# Antibody variants against a bacterial HPr domain-containing protein

Target, an HPr domain-containing protein from bacteria: MKDNNITVNLPRNTEDHPVAMLVQIASRFQSRIYMSEGSRRVNAKSIMGMMALGLNNGSKLYVSAEGEDEEAAITAISDYLLGEAI

Starting antibody Fv, with heavy (H:) and light (L:) chains each numbered sequentially: VH: QVQLVQSGAEVKKPGASVKVSCKASGYTFTDYGINWMRQAPGQGLEWMGWILTLFAYTTYADKFQGRVTFTLDTSISTAYMELSRLRSDDTAVYYCARLYEDLEIGAYYLDIWGQGTLVTVSS VL: DVVMTQSPLSLPVTLGQPASISCRSSQSLYLTDGISVLHWYLQKPGQSPQLLIYLASNRFSGVPDRFSGSGSGTDFTLKISRVEAEDVGVYYCMQSLGLRYTFGQGTKLEIK

Backbone model:
């Protein structure tokens, strides 16, 4: 298992939905990927769950990935949430 | 008991628009998404996109981007698909289907389909 | 987009004989824990499509056990152990990985 604590820092973009992009990124990996904020824990591949959680700048998220590609998955998710990749 | 009932057949001229309705019953409308597909005569199924009913969030297939719009009226548990600037090759049966999500794994599939709506575009 | 390729496109079968339909994806459909987001639909003549198999191998409610799905990743198979007259129609595979879905071309099953 690989994990990271991230403060969300996404660029403003009114044409793309950051939740949908995150789900798309997560779905390309075979690892189980979870996002947690406080007591809420959501599957990062669930568009419904991630929409309910939201991705608000300044929010502190705990991200975990477990599987054969867990290191690549946690890196890609972390980079996206920190505004470093699209 | 779970059911999607679509509006009736339409005949349109090229350049017009069509709006197909899909009324859900037997379940909580905002718990599931709605997909739209079409099938030209003698052809296979073509995915047009989906809408999440709780959030009104849409995804359109590239082929239809700019011509198709999905909307909702949640007060009557109804989804709509509007296709504009119709051409003769838009003649097809249009289907709505319920987007089921397995929340545990984040997987999606279409479990319940509407009966289909024939749209004929002819000069 | 993920391209879904079915074979054969036309499948004449003698009543009571087995049938097998192949579906191949242009990229892996693994989502999590070896689960592949590949589904099978049947469109009987004059009807809308109906779900047969979800997540590669799970029979949907009310689907007879003569239908089975197998495969993972990029290669999938739908089998009918003994074809019956009501099995006539067009079979589609569909992938639902990520946000954009695609169907195979369809396989028309006919009784010869």
């Amino acid at each position: 298992m690989k994990d990271n604590n991230i403060t969300v820092n996404l660029p403003r973009n009114t044409e793309d939905h950051p939740v949908a992009m995150l789900v798309q990124i997560a779905s390309r990996f075979q690892s189980r990927i979870y996002m947690s904020e406080g007591s809420r824990r959501v599957n990062a591949k669930s568009i419904m769950g991630m929409m309910a959680l939201g991705l608000n700048n300044g929010s502190k998220l705990y991200v975990s990935a477990e599987g054969e590609d867990e290191e690549a998955a946690i890196t890609a998710i972390s980079d996206y949430l920190l505004g470093e990749a699209i | 008991q779970v059911q999607l009932v679509q509006s009736g057949a339409e005949v349109k001229k090229p350049g017009a628009s069509v709006k197909v309705s899909c009324k859900a019953s037997g379940y909580t409308f905002t718990d599931y998404g709605i997909n739209w597909m079409r099938q030209a005569p003698g052809q296979g199924l073509e995915w047009m996109g989906w809408i999440l009913t709780l959030f009104a969030y849409t995804t359109y297939a590239d082929k239809f981007q700019g011509r198709v719009t999905f909307t909702l009226d949640t007060s009557i548990s109804t989804a709509y698909m509007e296709l504009s600037r119709l051409r003769s090759d838009d003649t097809a049966v249009y289907y709505c289907a319920r987007l089921y999500e397995d929340l545990e794994i984040g997987a999606y599939y279409l479990d319940i389909w509407g009966q289909g709506t024939l749209v004929t575009v002819s000069s | 987009d993920v391209v879904m390729t079915q074979s054969p496109l036309s499948l004449p079968v003698t009543l009571g004989q087995p049938a097998s339909i192949s579906c191949r994806s242009s990229q892996s459909l693994y989502l999590t824990d070896g689960i592949s987001v590949l589904h099978w639909y049947l469109q009987k003549p004059g009807q809308s499509p109906q779900l047969l198999i979800y997540l590669a191998s799970n029979r949907f409610s009310g689907v007879p056990d003569r239908f089975s799905g197998s495969g993972s990743g990029t290669d999938f198979t739908l089998k009918i152990s003994r074809v019956e007259a009501e099995d006539v129609g067009v079979y589609y595979c569909m992938q639902s990985l990520g946000l954009r879905y695609t169907f195979g071309q369809g396989t028309k099953l006919e009784i010869k």

All structures and binding effects described here were predicted by computation, and none was measured.

(1) The first variant carried H:p.Glu101Tyr, in CDR-H3. The original glutamate hydrogen-bonded to target Ser46 and rested against both that serine and Met48. The predicted interaction lost a great deal of strength against the starting design, which remained the baseline. No reliable bound arrangement emerged, so one can only infer that a bulky ring was a poor substitute for the carboxylate.

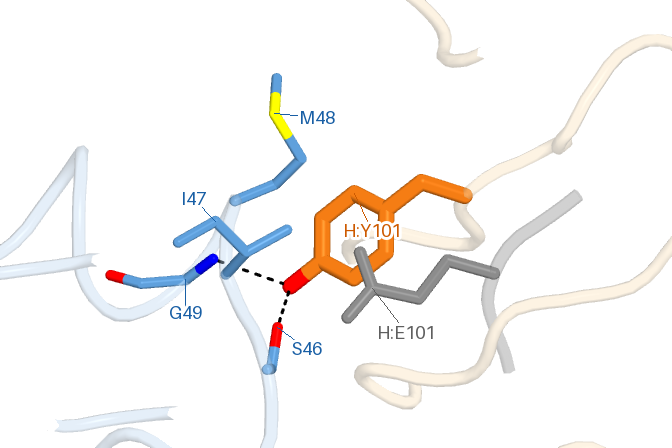
H:p.Glu101Tyr is shown with the old side chain in gray, the new one in orange, and target Ser46, Ile47, Met48 and Gly49 in blue. In every panel, a dashed line is a polar contact in that particular model; only those that persist from model to model count as bonds in the text.

(2) The binder was next altered by H:p.Glu101Asp, which shortened the acid lying against target Ser46 and Met48. Its predicted grip tightened, and this variant became the baseline. Aspartate kept the old contacts and added hydrogen bonds to the backbone of target Ile47 and Met48. These residues begin a helix, where exposed backbone NH groups welcome a carboxylate, and the shorter side chain probably placed the charge better. Elsewhere, H:Tyr108 gained a bond to the backbone of target Lys45 and L:Leu99 reached target Val23 and Ile47, while L:Leu97 eased away from target Ser27.

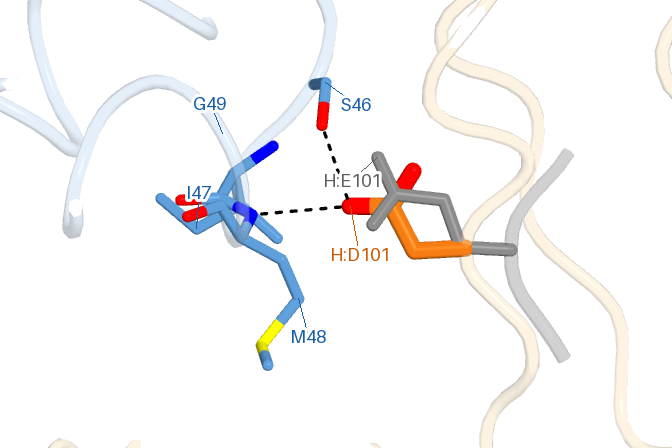
H:p.Glu101Asp is shown beside target Ser46, Ile47, Met48 and Gly49.

(3) H:p.Asp101Ile put a hydrocarbon in place of the aspartate bonded to target Ser46, Ile47 and Met48. Predicted affinity was compromised, and the aspartate stayed. Isoleucine still touched target Met48, as H:Leu54 now did too, but its side chain could accept no hydrogen bonds. Packing alone apparently could not pay for their loss.

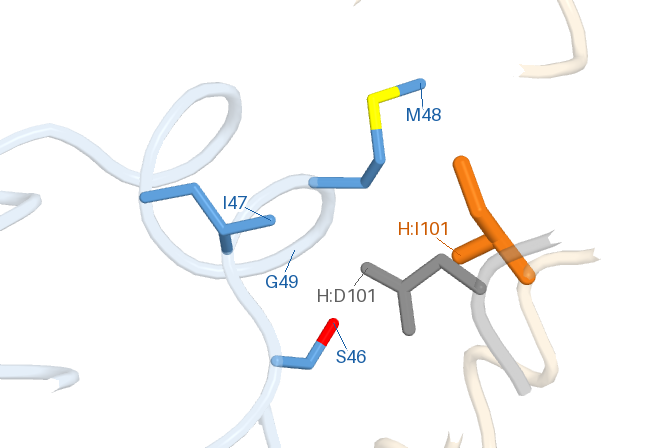
H:p.Asp101Ile is shown beside target Ser46, Ile47, Met48 and Gly49.

(4) H:p.Gly106Arg/L:p.Tyr30Met changed a CDR-H3 glycine that grazed target Asn43, Lys45 and Ser46, and a CDR-L1 tyrosine that lay against target Gln30. The variant was predicted to bind far less strongly than the baseline and was dropped. It could not be placed on the target with confidence. Arginine may have crowded the loop, although the two replacements could not be judged separately.

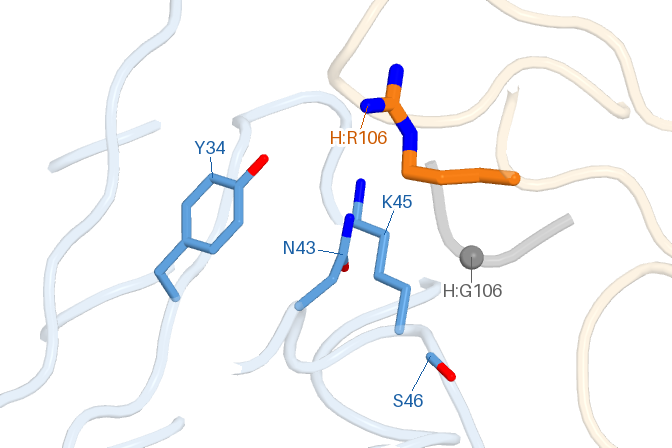
H:p.Gly106Arg is laid onto the earlier design's pose, near target Tyr34, Asn43, Lys45 and Ser46.

(5) L:p.Leu97Lys put a positive charge in CDR-L3, where leucine had only brushed target Ser27. Computed binding stayed roughly put, and the baseline was kept. Lysine made glancing contact with target Ser27 and Arg28, which suggested a peripheral position where neither side chain contributed much.

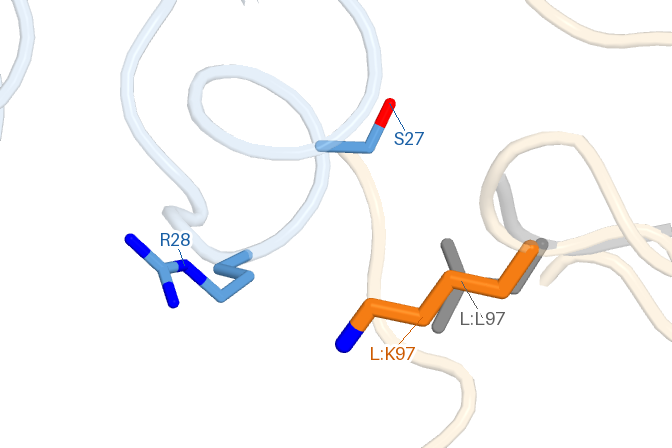
L:p.Leu97Lys is shown with target Ser27 and Arg28.

(6) H:p.Phe55Tyr/H:p.Gly106Asn altered a CDR-H2 ring that covered target Met48, Met51 and Ala52, along with the glycine near target Asn43, Lys45 and Ser46. Benchmarked against the baseline, the variant ranked far lower for predicted binding and was set aside. The tyrosine retained only target Met51, while the asparagine pressed on target Ser46. That serine bonded to H:Tyr108 instead of H:Asp101, which also lost its bond to target Met48, and the backbone bond from H:Glu104 to target Asn43 disappeared. A side chain at H:106 plausibly disturbed this polar network, though its effect was not isolated.

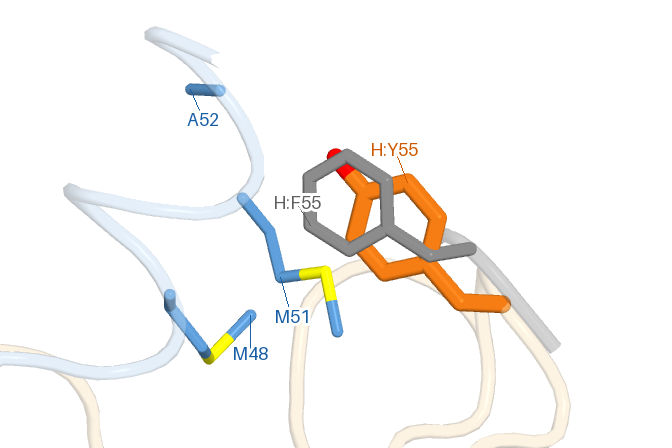
H:p.Phe55Tyr is shown with target Met48, Met51 and Ala52.

(7) H:p.Tyr57Ile/L:p.Leu97His replaced a CDR-H2 tyrosine that spanned target His17, Ala20 and Met51, and the leucine at the edge of target Ser27. The modelled interaction lost strength against the baseline, so neither replacement was kept. Isoleucine reached His17 and Met51 but missed Ala20, and L:Leu99 lost target Val23 and Ile47. Histidine bonded to the backbone of target Ser27, but this gain seemingly did not offset the thinner hydrophobic packing.

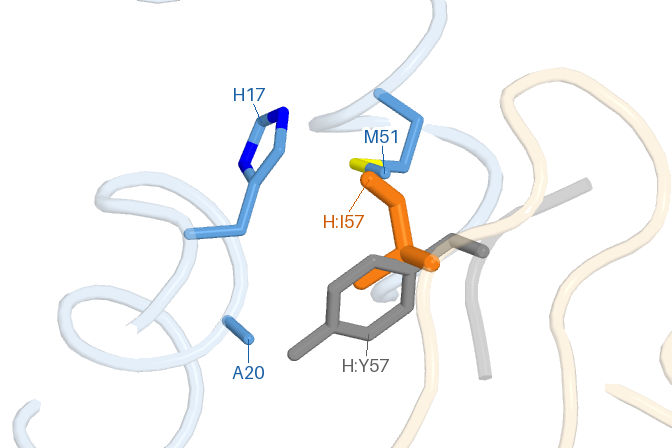
H:p.Tyr57Ile is shown with target His17, Ala20 and Met51.

(8) CDR-H3 was altered by H:p.Leu103Thr/H:p.Gly106Gln, at a leucine resting on target Met48 and the glycine skimming target Asn43, Lys45 and Ser46. The predicted grip loosened, and the baseline stood. Threonine found no lasting contact, while glutamine lay against target Asn43 and bonded to its backbone. The binder shifted, breaking the bonds from H:Asp101 to target Ser46 and Met48 and from H:Glu104 to target Asn43. The same bonds had broken in variant 6, pointing to loss of the glycine as a likely shared cause.

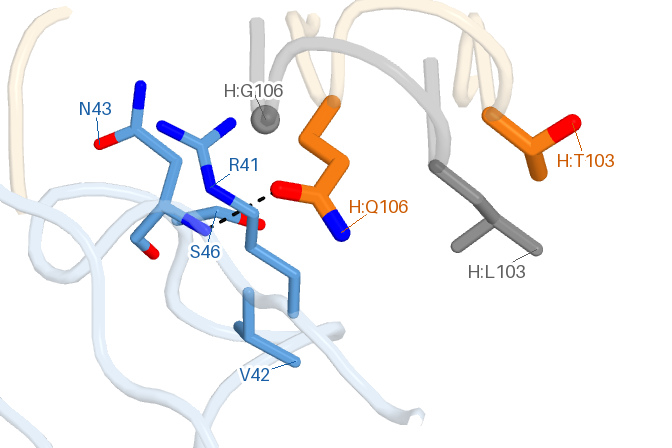
H:p.Leu103Thr/H:p.Gly106Gln is shown near target Arg41, Val42, Asn43 and Ser46, with the old binder laid onto the new pose.

(9) L:p.Tyr30Leu changed only the tyrosine that leaned on target Gln30. Expected affinity was compromised relative to the baseline, and the replacement was discarded. Leucine made no stable contact with the target, and L:Leu99 slipped off target Val23 and Ile47. A purely nonpolar side chain may have been a poor partner for the glutamine.

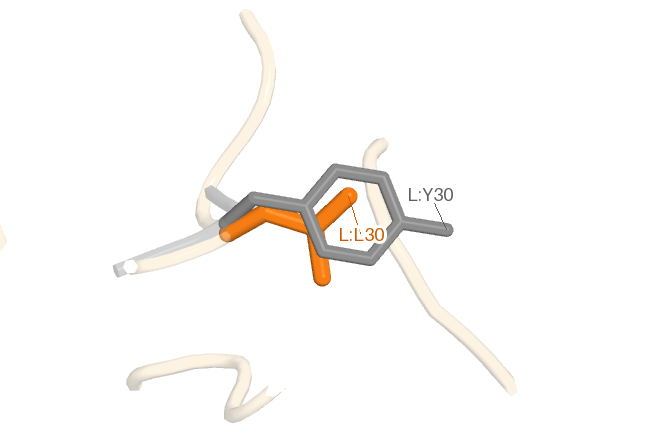
L:p.Tyr30Leu is shown with the old binder laid onto the new pose and no target residue close enough to draw.

(10) H:p.Asp101Gly/H:p.Gly106Gln removed the carboxylate bonded to target Ser46, Ile47 and Met48, and enlarged the glycine beside target Asn43, Lys45 and Ser46. The variant was expected to bind less strongly than the baseline and went no further. H:Gly101 held no steady contact, and H:Gln106 formed backbone-mediated bonds with target Asn43 and Ser46. The binder again shifted, with H:Trp50 meeting target Ile47 in place of H:Leu52. The new bonds apparently could not replace the network around the aspartate.

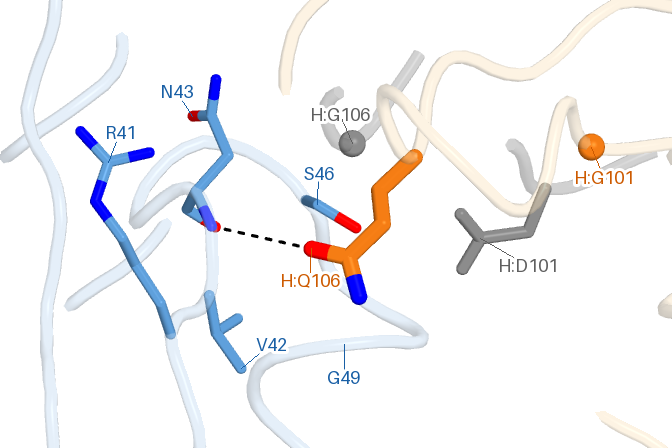
H:p.Asp101Gly/H:p.Gly106Gln is shown near target Arg41, Val42, Asn43, Ser46 and Gly49, with the old binder laid onto the new pose.

(11) H:p.Tyr100Lys/L:p.Thr32Ser changed a CDR-H3 tyrosine without a regular target partner and a CDR-L1 threonine that touched target Arg32. Predicted binding stayed about where it was, as did the baseline. The lysine also remained out of steady contact, and the serine lightly brushed target Gln30, Ser31, Arg32 and Lys45. Neither the ring nor the threonine methyl seemed essential, unless their effects cancelled.

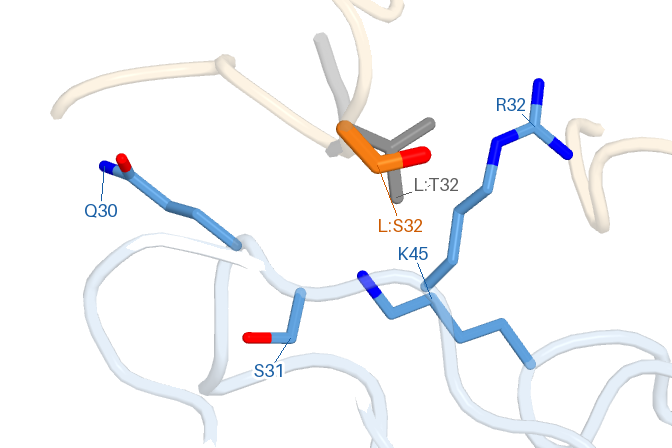
L:p.Thr32Ser is shown with target Gln30, Ser31, Arg32 and Lys45.

(12) H:p.Leu103Ile/L:p.Leu99Val exchanged the leucine on target Met48 and a CDR-L3 leucine nestled among target Ala20, Val23, Gln24 and Ile47. Compared with the baseline, the variant ranked far lower for computed binding and was rejected. Isoleucine left Met48 and merely grazed target Asn43 and Ser46. Valine kept Val23 and Gln24, adding a backbone bond to the latter, but lost Ala20 and Ile47. Both new residues branch closer to the backbone than leucine, so these seemingly conservative replacements probably sacrificed useful shape and reach.

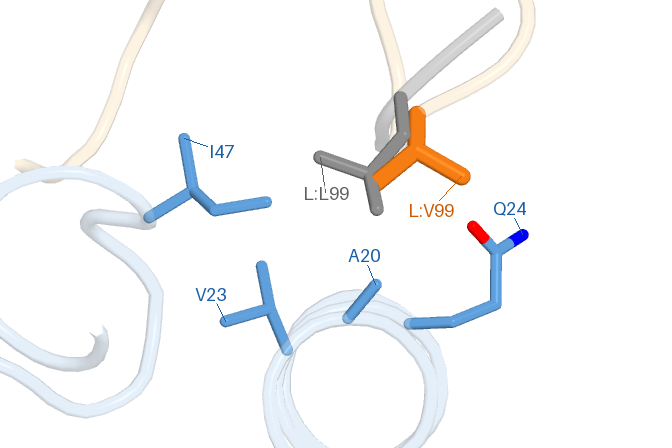
L:p.Leu99Val is shown with target Ala20, Val23, Gln24 and Ile47.

(13) H:p.Leu54Arg/L:p.Tyr101Phe changed residues in CDR-H2 and CDR-L3, neither of which consistently touched the target. The predicted interaction gained strength, and both replacements joined H:Asp101 in the baseline. The new side chains made no steady target contacts either, so the contacts did not explain the gain, and neither replacement could be credited alone.

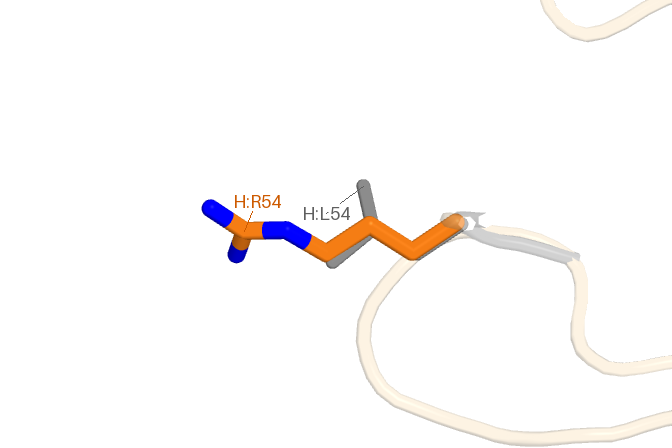
H:p.Leu54Arg is shown with no target residue near enough to draw.

(14) CDR-L1 was altered by L:p.Leu31Thr, at a leucine that lay along target Lys45 and made a backbone hydrogen bond to it. The modelled grip loosened, so the baseline kept its leucine. Threonine hydrogen-bonded to Lys45 but gave up the packing. Lysine has a long hydrocarbon stem beneath its charge, and covering that stem was probably worth more than offering a polar side chain.

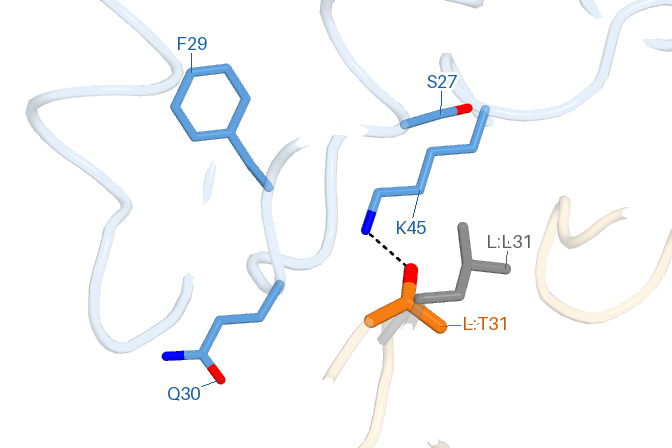
L:p.Leu31Thr is shown with target Ser27, Phe29, Gln30 and Lys45.

(15) H:p.Tyr108Lys/L:p.Tyr30Asp replaced two tyrosines. The first, in CDR-H3, rested on target Ile47 and bonded to the backbone of Lys45 and Ile47, while the second touched target Gln30. Predicted affinity improved, and both replacements entered the baseline. Lysine only skimmed Lys45 and Ile47, whereas aspartate preserved the Gln30 contact that leucine had lost in variant 9. The contacts alone did not account for the gain. An extra acid in CDR-L1 may have suited target Arg32 and Lys45, but neither replacement was tested by itself.

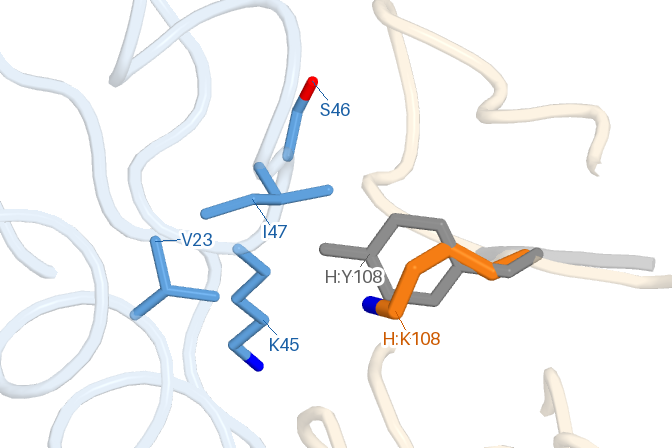
H:p.Tyr108Lys is shown with target Val23, Lys45, Ser46 and Ile47.

(16) H:p.Leu52Phe/H:p.Tyr57Asn changed the CDR-H2 leucine on target Ile47 and Met48 and the tyrosine across target His17, Ala20 and Met51. The variant was predicted to bind much less strongly than the baseline and was not retained. Phenylalanine kept Ile47 but traded Met48 for Met51, and asparagine had no stable partner. H:Phe55 also lost target Met48, and L:Leu99 lost target Gln24 and Ile47. Adding bulk at one position while removing it at another probably spoiled the fit over this hydrophobic patch.

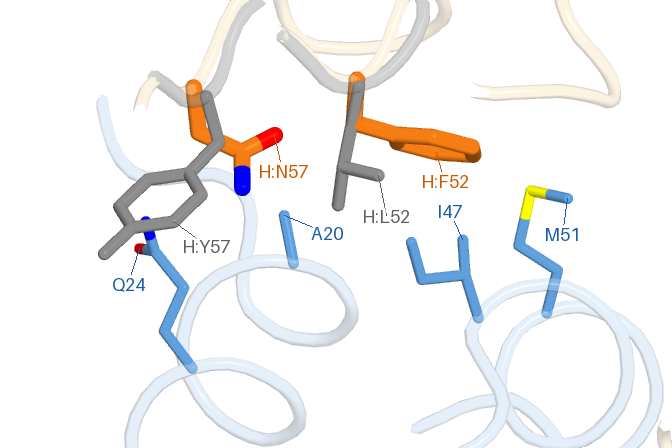
H:p.Leu52Phe/H:p.Tyr57Asn is shown near target Ala20, Gln24, Ile47 and Met51, with the old binder laid onto the new pose.

(17) H:p.Phe55Tyr/H:p.Ile105Asp changed the ring on target Met48, Met51 and Ala52 and a CDR-H3 isoleucine in light contact with target Asn43 and Lys45. Computed binding held about level, leaving the baseline unchanged. Tyrosine kept both methionines, aspartate remained as peripheral as isoleucine had been, and H:Asp101 and H:Lys108 settled against target Ile47. Since H:Tyr55 was tolerated here, the large loss in variant 6 more likely arose from H:Asn106, although the backgrounds differed.

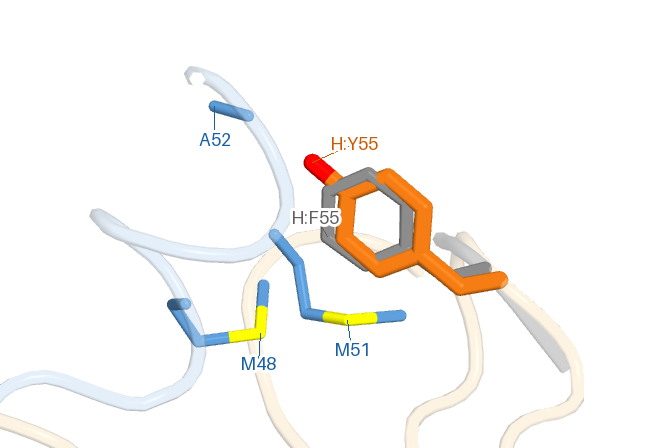
H:p.Phe55Tyr is shown beside target Met48, Met51 and Ala52.

The best design overall was variant 15, which carried H:p.Leu54Arg/H:p.Glu101Asp/H:p.Tyr108Lys/L:p.Tyr30Asp/L:p.Tyr101Phe. It ranked far above the start for predicted binding, and its interface was modelled with confidence.

Its sequence was: VH: QVQLVQSGAEVKKPGASVKVSCKASGYTFTDYGINWMRQAPGQGLEWMGWILTRFAYTTYADKFQGRVTFTLDTSISTAYMELSRLRSDDTAVYYCARLYDDLEIGAKYLDIWGQGTLVTVSS VL: DVVMTQSPLSLPVTLGQPASISCRSSQSLDLTDGISVLHWYLQKPGQSPQLLIYLASNRFSGVPDRFSGSGSGTDFTLKISRVEAEDVGVYYCMQSLGLRFTFGQGTKLEIK

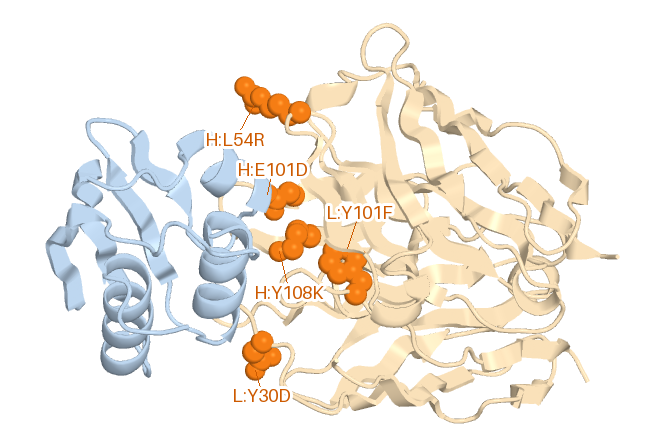
The whole final complex is shown with the target in pale blue, the binder in pale orange, and side chains that differ from the start as orange spheres.

Against this target, the predictions favored a short acid at H:101, bonded to target Ser46 and the backbone of Ile47 and Met48. Glutamate served less well there, as did isoleucine, and tyrosine fared far worse. They also favored glycine at H:106. Every variant with a side chain there lost ground, though each carried a second replacement, and those that could be placed lost the backbone bond from H:Glu104 to target Asn43.

Around this polar center, the predictions favored closely fitted hydrophobic cover. H:Leu52, H:Phe55 and H:Leu103 shared the patch formed by target Ile47, Met48, Met51 and Ala52. H:Tyr57 spanned target His17, Ala20 and Met51, and L:Leu99 bridged target Ala20, Gln24 and Ile47. Tyrosine was tolerated at H:55, but paired replacements that reshaped these leucines or removed the ring at H:57 were disfavored.

Along CDR-L1, the favored arrangement had L:Leu31 against target Lys45, L:Asp33 in a salt bridge with target Arg32, and L:Asp30 and L:Thr32 at target Gln30. Leucine at L:30 and threonine at L:31 were predicted to weaken binding. H:Arg54, H:Lys108 and L:Phe101 came in favorable pairs but had no clear contact role. Throughout, the predictions argued against accepting a new hydrogen bond at the expense of the aspartate network or the packing around it.